# Substitutions in a nanobody interface against a TIGR04219 family outer membrane beta-barrel protein

The target was a TIGR04219 family outer membrane beta-barrel protein from *Cellvibrio*, possibly a single domain of it, and the binder was a nanobody.

Target sequence: MKLLSPLVTRSLGAMSLIIASHASADTIFGIYAGAGSWQSEYSGSAGDPSASMDELGFDKNNNTFYYVALEHPIPLIPNIKLQQNDISSRQTGTLTSDFILNNESFGPGSIATDFDLSYTDAVLYYEILDNWLNLDLGITVRKYSGELQARADARTDTVDVDVTLPLGYARFQFDLPLTGFSAGVEANIIKYKDNSVSDYSAKISYMFDSALDLGLEVGYKTASIKIDEDDVITDIRLKGPYAAAIFHF

Starting nanobody sequence: EVQLVESGGGLVEAGGSLRLSCVASGLTFSDYGMAWFRQVPGQEREFVSHITTAGIFKYYADSVKGRFTISRDNAKNAMYLQMNELKPDDTAVYYCAAAPKSRENSKLPENYKFWGQGTQVTVSS

Modelled complex:
């Protein structure tokens, strides 16, 4: 788990503890929590001169995520979802040509890399439609706090990532009546100059009808990180299936 | 005319903290990578830290990693250096430098087009 700010984490914990004592029957408060794993496959490249993600040794990796969301009936105050995504990997690869992540040149041969692009999202959204069709629109405030590092022999090239981005947020979900099944899509996107960050998911979920509203969700996520900043260039894509457990109170 | 003006330097005891500021004028700040260099009299300028045009990537000299934090506010045309756990070896004149977006090595002073006048940082033991 990546903790970007103890104050933010404590605030998130405090809000999570404000729980309505009974069912949220579309009227008072809805608290949702989820946790899951995303098996992502890396593609694309980093550096200039570049190295492909394959050359750097990146393949498939399991990324953990979890969230808590509070939905409420107050019309002027948005709903909030707080989500942590742990996206990090340490790999060893073989370069076939020159590679520069930022300042150090690495020639052909063995190379070790660490990518930590973990992030915390605070999603502020309004329910535009809230019936058998659900449409949520809002803004995601995403904080990255990690690093990109390449090492070979005595050479090390490290670039720290510490940025907060506003992304547009949308979620569309179709609830199949009387079945407990739902299907939907969710997206976050931002473009700024030559940089873009986006993620999209498509999912199917089922909520069991029990004393504890437990559910399962499976889906497919795609993430794209395209950065062109001075002497640092990345064009990294992740895609793959995910599964999550969902709790509703 | 392009101007970079540093501020926030001063005298501080070892283990203390300082925050340097660099305010830029006469350029489109968001199109420039920014850096801090420092110089002790009689020595060459030493790379301290660099931040990319949108602030997404940051990098540091090994001697300051973990103690210094670079940041920028493109709305205010300003760059900052938060210096914590200061050591006597950090005593130097600190310079703000700017370069247009490029693929050049950011640790080399010759790759920076604009420079500030410097601010003195003195760390007493």
């Amino acid at each position: 788990m990546k903790l970007l700010s103890p104050l933010v984490t404590r605030s998130l914990g405090a809000m999570s503890l404000i729980i309505a004592s009974h069912a949220s029957a579309d009227t008072i408060f809805g608290i949702y929590a989820g946790a899951g794993s995303w098996q992502s496959e890396y593609s694309g490249s980093a550096g200039d001169p570049s190295a492909s993600m394959d050359e750097l040794g990146f393949d498939k990796n399991n990324n953990t995520f979890y969230y808590v969301a509070l939905e409420h009936p107050i019309p002027l105050i948005p709903n909030i979802k707080l989500q942590q995504n742990d996206i990090s990997s340490r790999q060893t690869g073989t370069l076939t040509s020159d590679f520069i992540l930022n300042n150090e040149s690495f020639g052909p041969g063995s190379i070790a890399t660490d990518f930590d692009l973990s992030y915390t999202d605070a999603v502020l959204y309004y329910e535009i439609l809230d019936n058998w069709l659900n449409l949520d629109l809002g803004i995601t405030v995403r904080k990255y706090s990690g690093e990109l590092q390449a090492r070979a022999d005595a050479r090390t090239d490290t670039v720290d990532v510490d940025v907060t981005l506003p992304l547009g947020y949308a979620r569309f979900q179709f609830d199949l009546p009387l079945t407990g099944f739902s299907a939907g899509v969710e997206a976050n996107i931002i473009k700024y100059k030559d940089n873009s960050v986006s993620d999209y998911s498509a999912k199917i979920s089922y909520m069991f009808d029990s004393a504890l509203d437990l559910g399962l969700e499976v889906g497919y996520k795609t993430a794209s990180i395209k950065i062109d900043e001075d002497d640092v260039i990345t064009d990294i894509r992740l895609k793959g299936p995910y599964a999550a457990a969902i709790f509703h109170f | 005319e392009v101007q970079l003006v540093e501020s926030g330097g001063g005298l501080v005891e070892a283990g203390g903290s300082l925050r340097l500021s660099c305010v830029a004028s006469g350029l489109t700040f968001s199109d420039y990578g920014m850096a801090w260099f420092r110089q002790v009299p009689g020595q060459e300028r030493e790379f301290v830290s660099h931040i990319t045009t949108a602030g997404i990537f940051k990098y540091y000299a090994d001697s300051v990693k973990g103690r210094f934090t670079i940041s920028r506010d493109n709305a205010k045309n300003a760059m900052y250096l938060q210096m914590n756990e200061l050591k006597p070896d950090d005593t130097a004149v600190y310079y703000c430098a700017a370069a247009p977006k490029s693929r050049e090595n950011s640790k080399l002073p010759e790759n920076y087009k604009f420079w500030g006048q410097g601010t003195q940082v003195t760390v007493s033991s």

All structures and binding outcomes described here were computed by models; none was measured in an experiment. Residues are numbered sequentially along each chain as shown, not by an antibody numbering scheme.

## CDR1 and the end of CDR2

Trial 1 made the substitution Y59->K near the end of the binder's CDR2. It was predicted to be deleterious, and the starting design remained the reference. In that design, Y59 hydrogen-bonded to target residues N102 and D231 and packed against N102 and V159. The lysine variant gave no reliably placed complex, so its own contacts could not be read. One possible reason is that a charged side chain was poorly suited to a site bordered by the neutral N102 and the apolar V159.

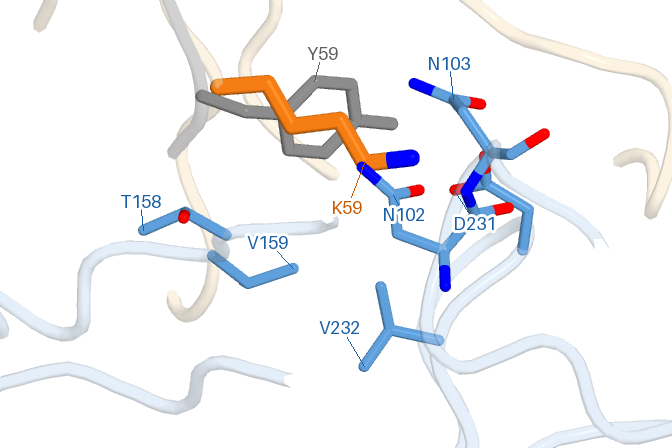
Close-up of Y59->K laid onto the earlier design's pose, with the old side chain in gray, the new one in orange and target residues including N102, V159 and D231 in blue. The close-ups each come from a single predicted structure, whose polar contacts are dashed; the text goes by what most predictions agree on, which may be fewer bonds.

Trial 2 combined D31->F in CDR1 with E104->V in CDR3. The pair was computed to be unfavorable, and the reference did not change. Binder D31 had formed a salt bridge with target K193, whereas E104 had only slight contact with N103 and D231. Again the model did not settle on a dependable pose. Phenylalanine carries no charge to pair with K193, which may have contributed, but the two substitutions cannot be separated.

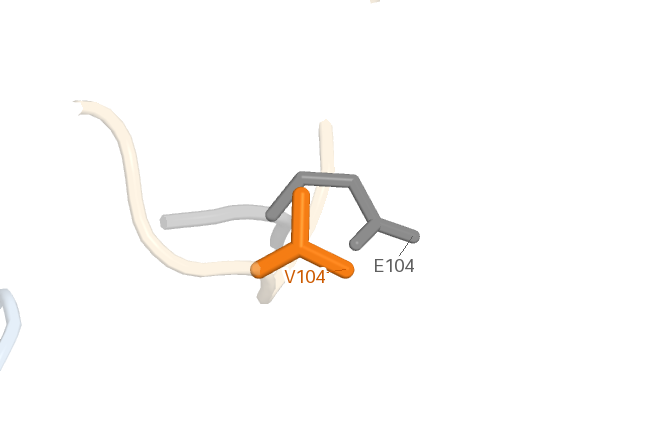
Close-up of E104->V, with no target residue close enough to be drawn.

Trial 3 introduced S30->M in CDR1. This substitution was predicted to be beneficial, and M30 was carried forward in a new reference. S30 had hydrogen-bonded to target K193 through both its backbone and its side chain; M30 packed against K193 instead. Elsewhere, H50 lost a hydrogen bond to D230, and T53 lost its hydrogen bonds to E229. The exchange of polar contacts for packing, with further losses nearby, does not clearly explain the predicted gain.

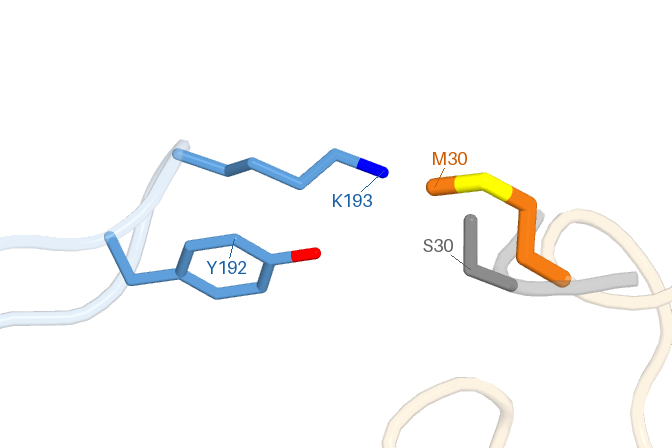
Close-up of S30->M beside target residues Y192 and K193.

Trial 4 returned to position 59 with Y59->T. The outcome was computed to be strongly favorable, and T59 joined M30 in the reference. In the preceding model, Y59 only packed against target T158; T59 hydrogen-bonded to N102. In CDR3, K107 lost its packing on N103 and its salt bridge with E104 of the target. A plausible reading is that a small, neutral, polar side chain suited N102 better than either the bulky tyrosine or the charged lysine.

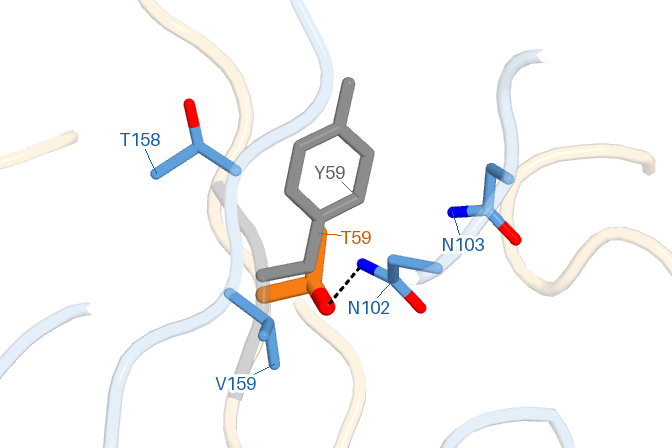
Close-up of Y59->T beside target residues N102, N103, T158 and V159.

Trial 5 joined D31->F to G33->K, both in CDR1. Together they were predicted to be deleterious, so neither was retained. K33 gained a salt bridge with target D231, where G33 had made only slight contact with D230, but F31 held no steady contact in place of the D31 salt bridge with K193. H50 and T53 gained contacts with D231 and D230 respectively, while K101 lost its contacts with D228, including a salt bridge. The loss of the charge pair at K193 may have mattered, as in the earlier trial with F31, though both trials also changed a second residue.

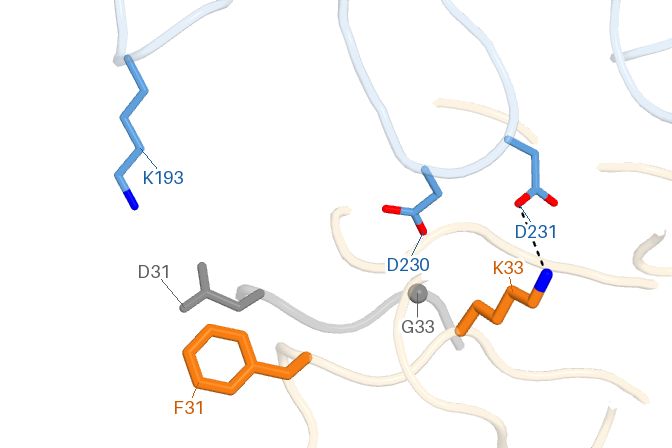
Close-up of D31->F and G33->K beside target residues K193, D230 and D231.

Trial 6 substituted M30->G in CDR1. It was predicted to be neutral, and the reference kept M30. In the current model, M30 made only slight contact with target Y192 and K193, and G30 made no steady contact at all. With so little contact to lose, removing the side chain probably cost little. Position 30 therefore appeared tolerant in this background, despite the earlier predicted gain from S30->M.

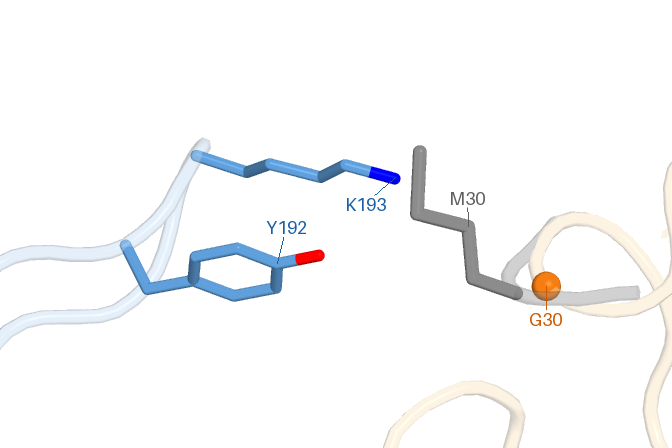
Close-up of M30->G beside target residues Y192 and K193.

## The center of CDR2 and its CDR3 neighbors

Trial 7 made the conservative substitution T52->S in CDR2. The change was computed to make no appreciable difference, and T52 stayed in the reference. Both side chains hydrogen-bonded to target E229 and packed against E229 and D230. Nearby, H50 gained packing on D230 and T53 gained a backbone hydrogen bond to E229. The shared small size and hydroxyl group offer a simple explanation for the similar outcome.

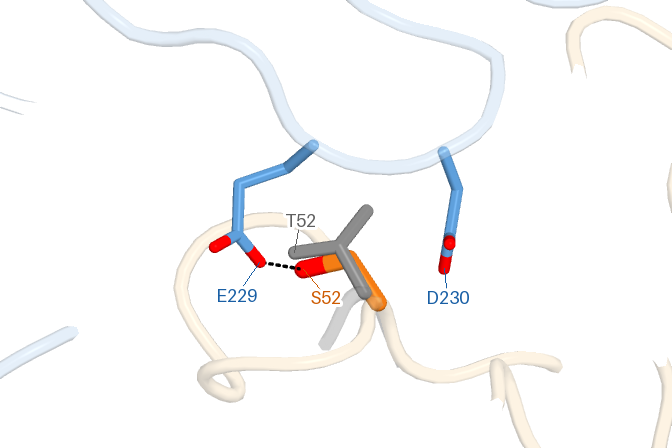
Close-up of T52->S beside target residues E229 and D230.

Trial 8 paired I56->Y in CDR2 with K101->R in CDR3. The combination was predicted to be beneficial, and both residues entered the reference alongside M30 and T59. Y56 kept the backbone-to-backbone hydrogen bond with target D162 and the packing on V163 and E229. It lost packing on I227 but gained a hydrogen bond from its backbone to E229. R101 packed on D230 but lacked K101's salt bridges with D194 and D228, and S102 and S106 each lost a hydrogen bond with D231. Tyrosine's mix of aromatic and polar character may suit a site containing both V163 and E229, but the trial does not show which substitution produced the gain.

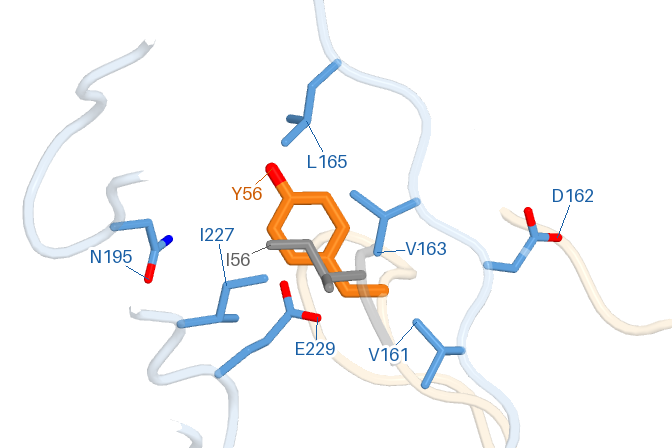
Close-up of I56->Y beside target residues including D162, V163, I227 and E229.

Trial 9 combined G33->S in CDR1 with F57->Y in CDR2. The pair was computed to be strongly unfavorable, and the reference was unchanged. S33 made the same slight contact with target D230 as G33. Y57 preserved F57's packing on V159, V161, I227, E229 and V232, and even added hydrogen bonds to the backbone of I227 and to T234. The contacts therefore do not explain the result. A polar hydroxyl placed among mostly apolar residues may have carried a cost, but the effect of S33 was not isolated.

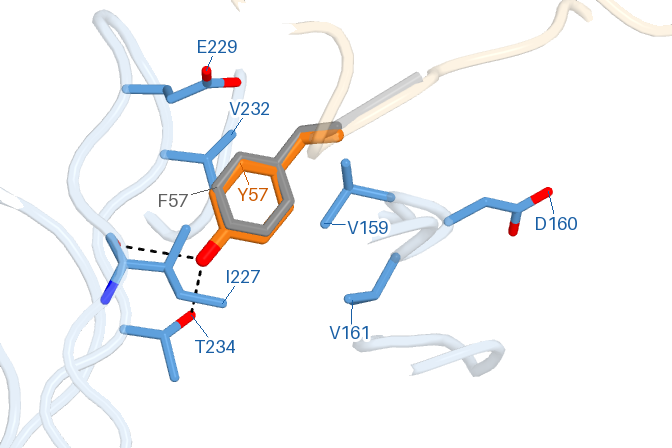
Close-up of F57->Y beside target residues including V159, V161, I227, V232 and T234.

Trial 10 brought together A54->L in CDR2 and N105->Q in CDR3. These substitutions were predicted to be highly deleterious as a pair, and neither was kept. L54 retained the backbone hydrogen bond to target E229 and added packing on Y192 and E229. Q105 still packed on N103 and gained a hydrogen bond to its backbone, while R101 and K107 also gained contacts. The model thus showed more contacts despite a much poorer predicted outcome. Both new side chains were larger, so crowding is possible, but it was not evident from the contacts.

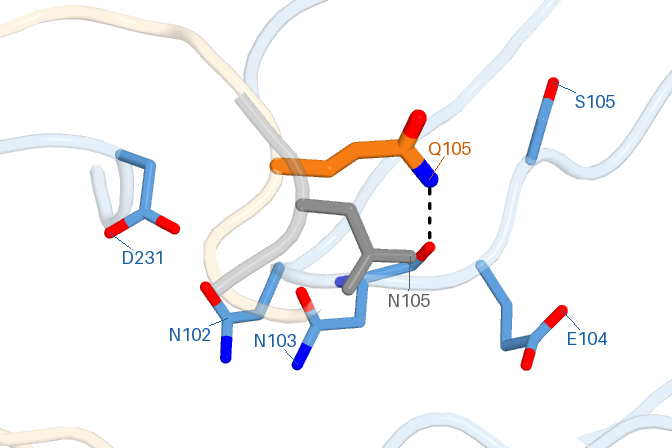
Close-up of N105->Q beside target residues including N102, N103 and D231.

## CDR3 at N103 and CDR2 at E229

Trial 11 changed a single CDR3 residue, S106->R. It was computed to be unfavorable, and S106 remained. S106 had hydrogen-bonded to target N103 through both its backbone and its side chain. R106 kept both kinds of bond to N103 and added side-chain hydrogen bonds to N102 and to the backbones of N102 and D230. These extra contacts do not account for the result; the greater size of arginine may have brought a cost that they do not reveal.

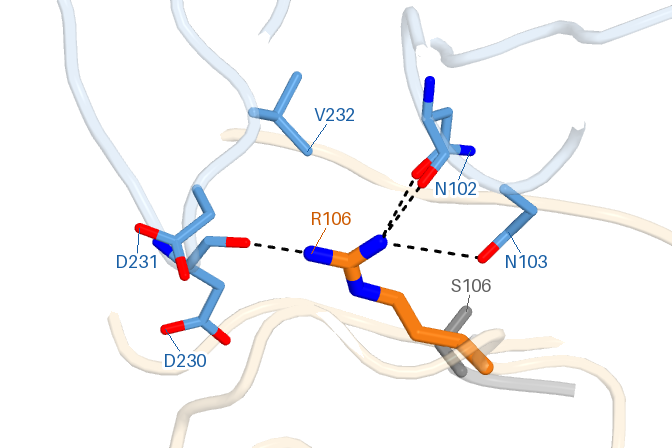
Close-up of S106->R beside target residues including N102, N103 and D230.

Trial 12 coupled Y56->W in CDR2 with S106->T in CDR3. The two together were predicted to be deleterious, leaving the reference as it was. W56 packed on a wider set of target residues (V163, L165, Y192, N195, V197, I227 and E229) and kept the backbone pairing with D162, but lost its backbone hydrogen bond to E229. T106 kept the hydrogen bonds to N103 and added packing on D231. Although M30, A54 and G55 gained contacts, T53 lost a hydrogen bond to E229. The bulk of tryptophan may have been excessive here, but T106 could also have contributed.

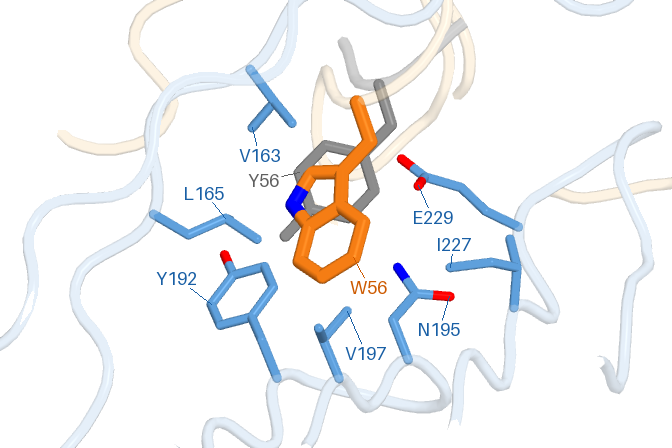
Close-up of Y56->W beside target residues including V163, L165, Y192, I227 and E229.

Trial 13 combined G55->Y in CDR2 with S106->R in CDR3. The result was computed to be strongly unfavorable, and the reference was retained. G55 had made only slight contact with target D162 and E229, while S106 had bonded to N103. No trustworthy pose emerged for the double variant. R106 alone had already been predicted to be deleterious, but the larger drop here suggests that Y55 added a penalty, perhaps because a large side chain replaced glycine.

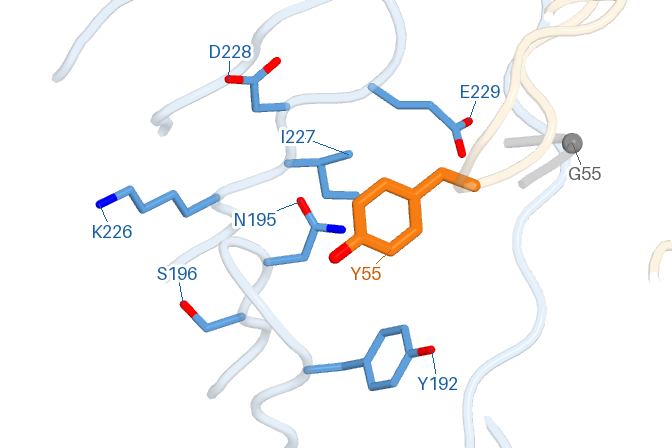
Close-up of G55->Y laid onto the earlier design's pose, beside target residues including Y192, N195, I227 and E229.

Trial 14 substituted T52->N in CDR2. This single change was predicted to be highly deleterious, and T52 was kept. N52 hydrogen-bonded to target D230, losing T52's hydrogen bond to E229 and its packing on E229 and D230. T53, A54 and Y56 also lost hydrogen bonds to E229. Since S52 had preserved the contacts of T52 with a neutral outcome, a small hydroxyl-bearing side chain appeared better matched to E229 than the amide of asparagine.

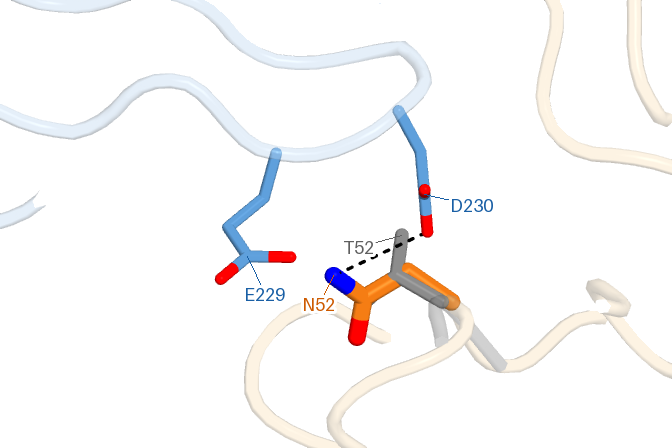
Close-up of T52->N beside target residues E229 and D230.

Trial 15 made the substitution F57->M in CDR2. It was computed to be unfavorable, and F57 remained in the reference. M57 still packed on target V159, V161, I227 and V232 but lost contact with E229. Y56 gained packing on L165 and N195, while both T53 and Y56 lost hydrogen bonds to E229. Methionine is apolar but not aromatic, so the loss of the ring may have weakened an otherwise similar apolar contact.

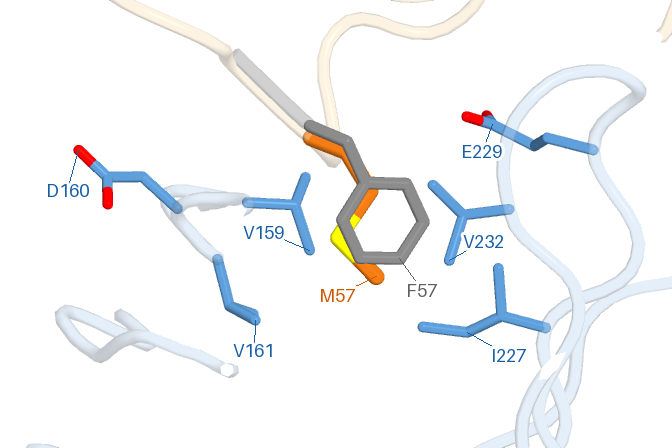
Close-up of F57->M beside target residues including V159, V161, I227, E229 and V232.

## The final complex

The overall best design was the reference established in trial 8, carrying S30->M, Y59->T, I56->Y and K101->R. It was predicted to be far better than the starting design.

Final nanobody sequence: EVQLVESGGGLVEAGGSLRLSCVASGLTFMDYGMAWFRQVPGQEREFVSHITTAGYFKTYADSVKGRFTISRDNAKNAMYLQMNELKPDDTAVYYCAAAPRSRENSKLPENYKFWGQGTQVTVSS

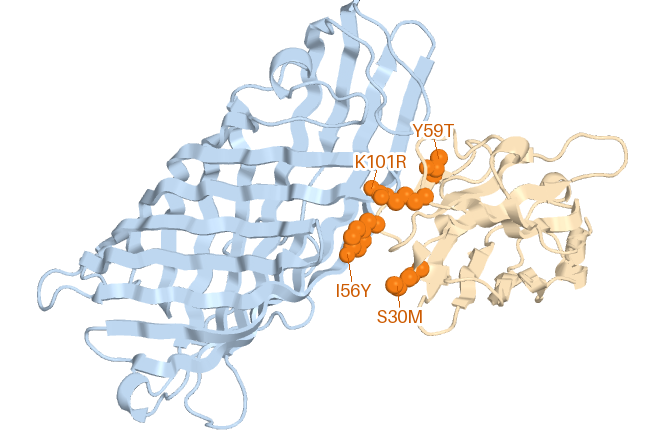
The whole final complex, with the target in pale blue, the binder in pale orange and the side chains that differ from the start shown as orange spheres.

## What this target wants from a binder

The predictions favored a CDR2-centered interface. At position 52, a small hydroxyl-bearing residue was preferred: T and S behaved alike, whereas N lost the contact with E229. Position 57 favored F against the target's V159, V161, I227 and V232; M was worse alone, and Y was much worse when combined with S33. At position 59, T was preferred beside N102 over Y or K. Position 56 accepted Y in a favorable pair, while W appeared in an unfavorable one, so the preference there remains tentative.

Around this center, the final model placed binder K58 and K65 in salt bridges with acidic target residues: K58 with D162, and K65 with E147 and D160. These positions were never varied, so their importance is inferred from contacts alone. In CDR3, S106 was favored over R beside N103, while T was tested only in combination. D31 is worth keeping provisionally because both pairs containing F31 were unfavorable, although its salt bridge with K193 was absent from the final model's contacts. Position 30 seemed permissive once T59 was present.

The predictions advise against enlarging G55, and more tentatively against enlarging A54 or N105, which were changed only together. They also caution against judging a substitution by its number of contacts: R106 and the pairs containing Y57, L54 or W56 all gained contacts yet were predicted to be worse.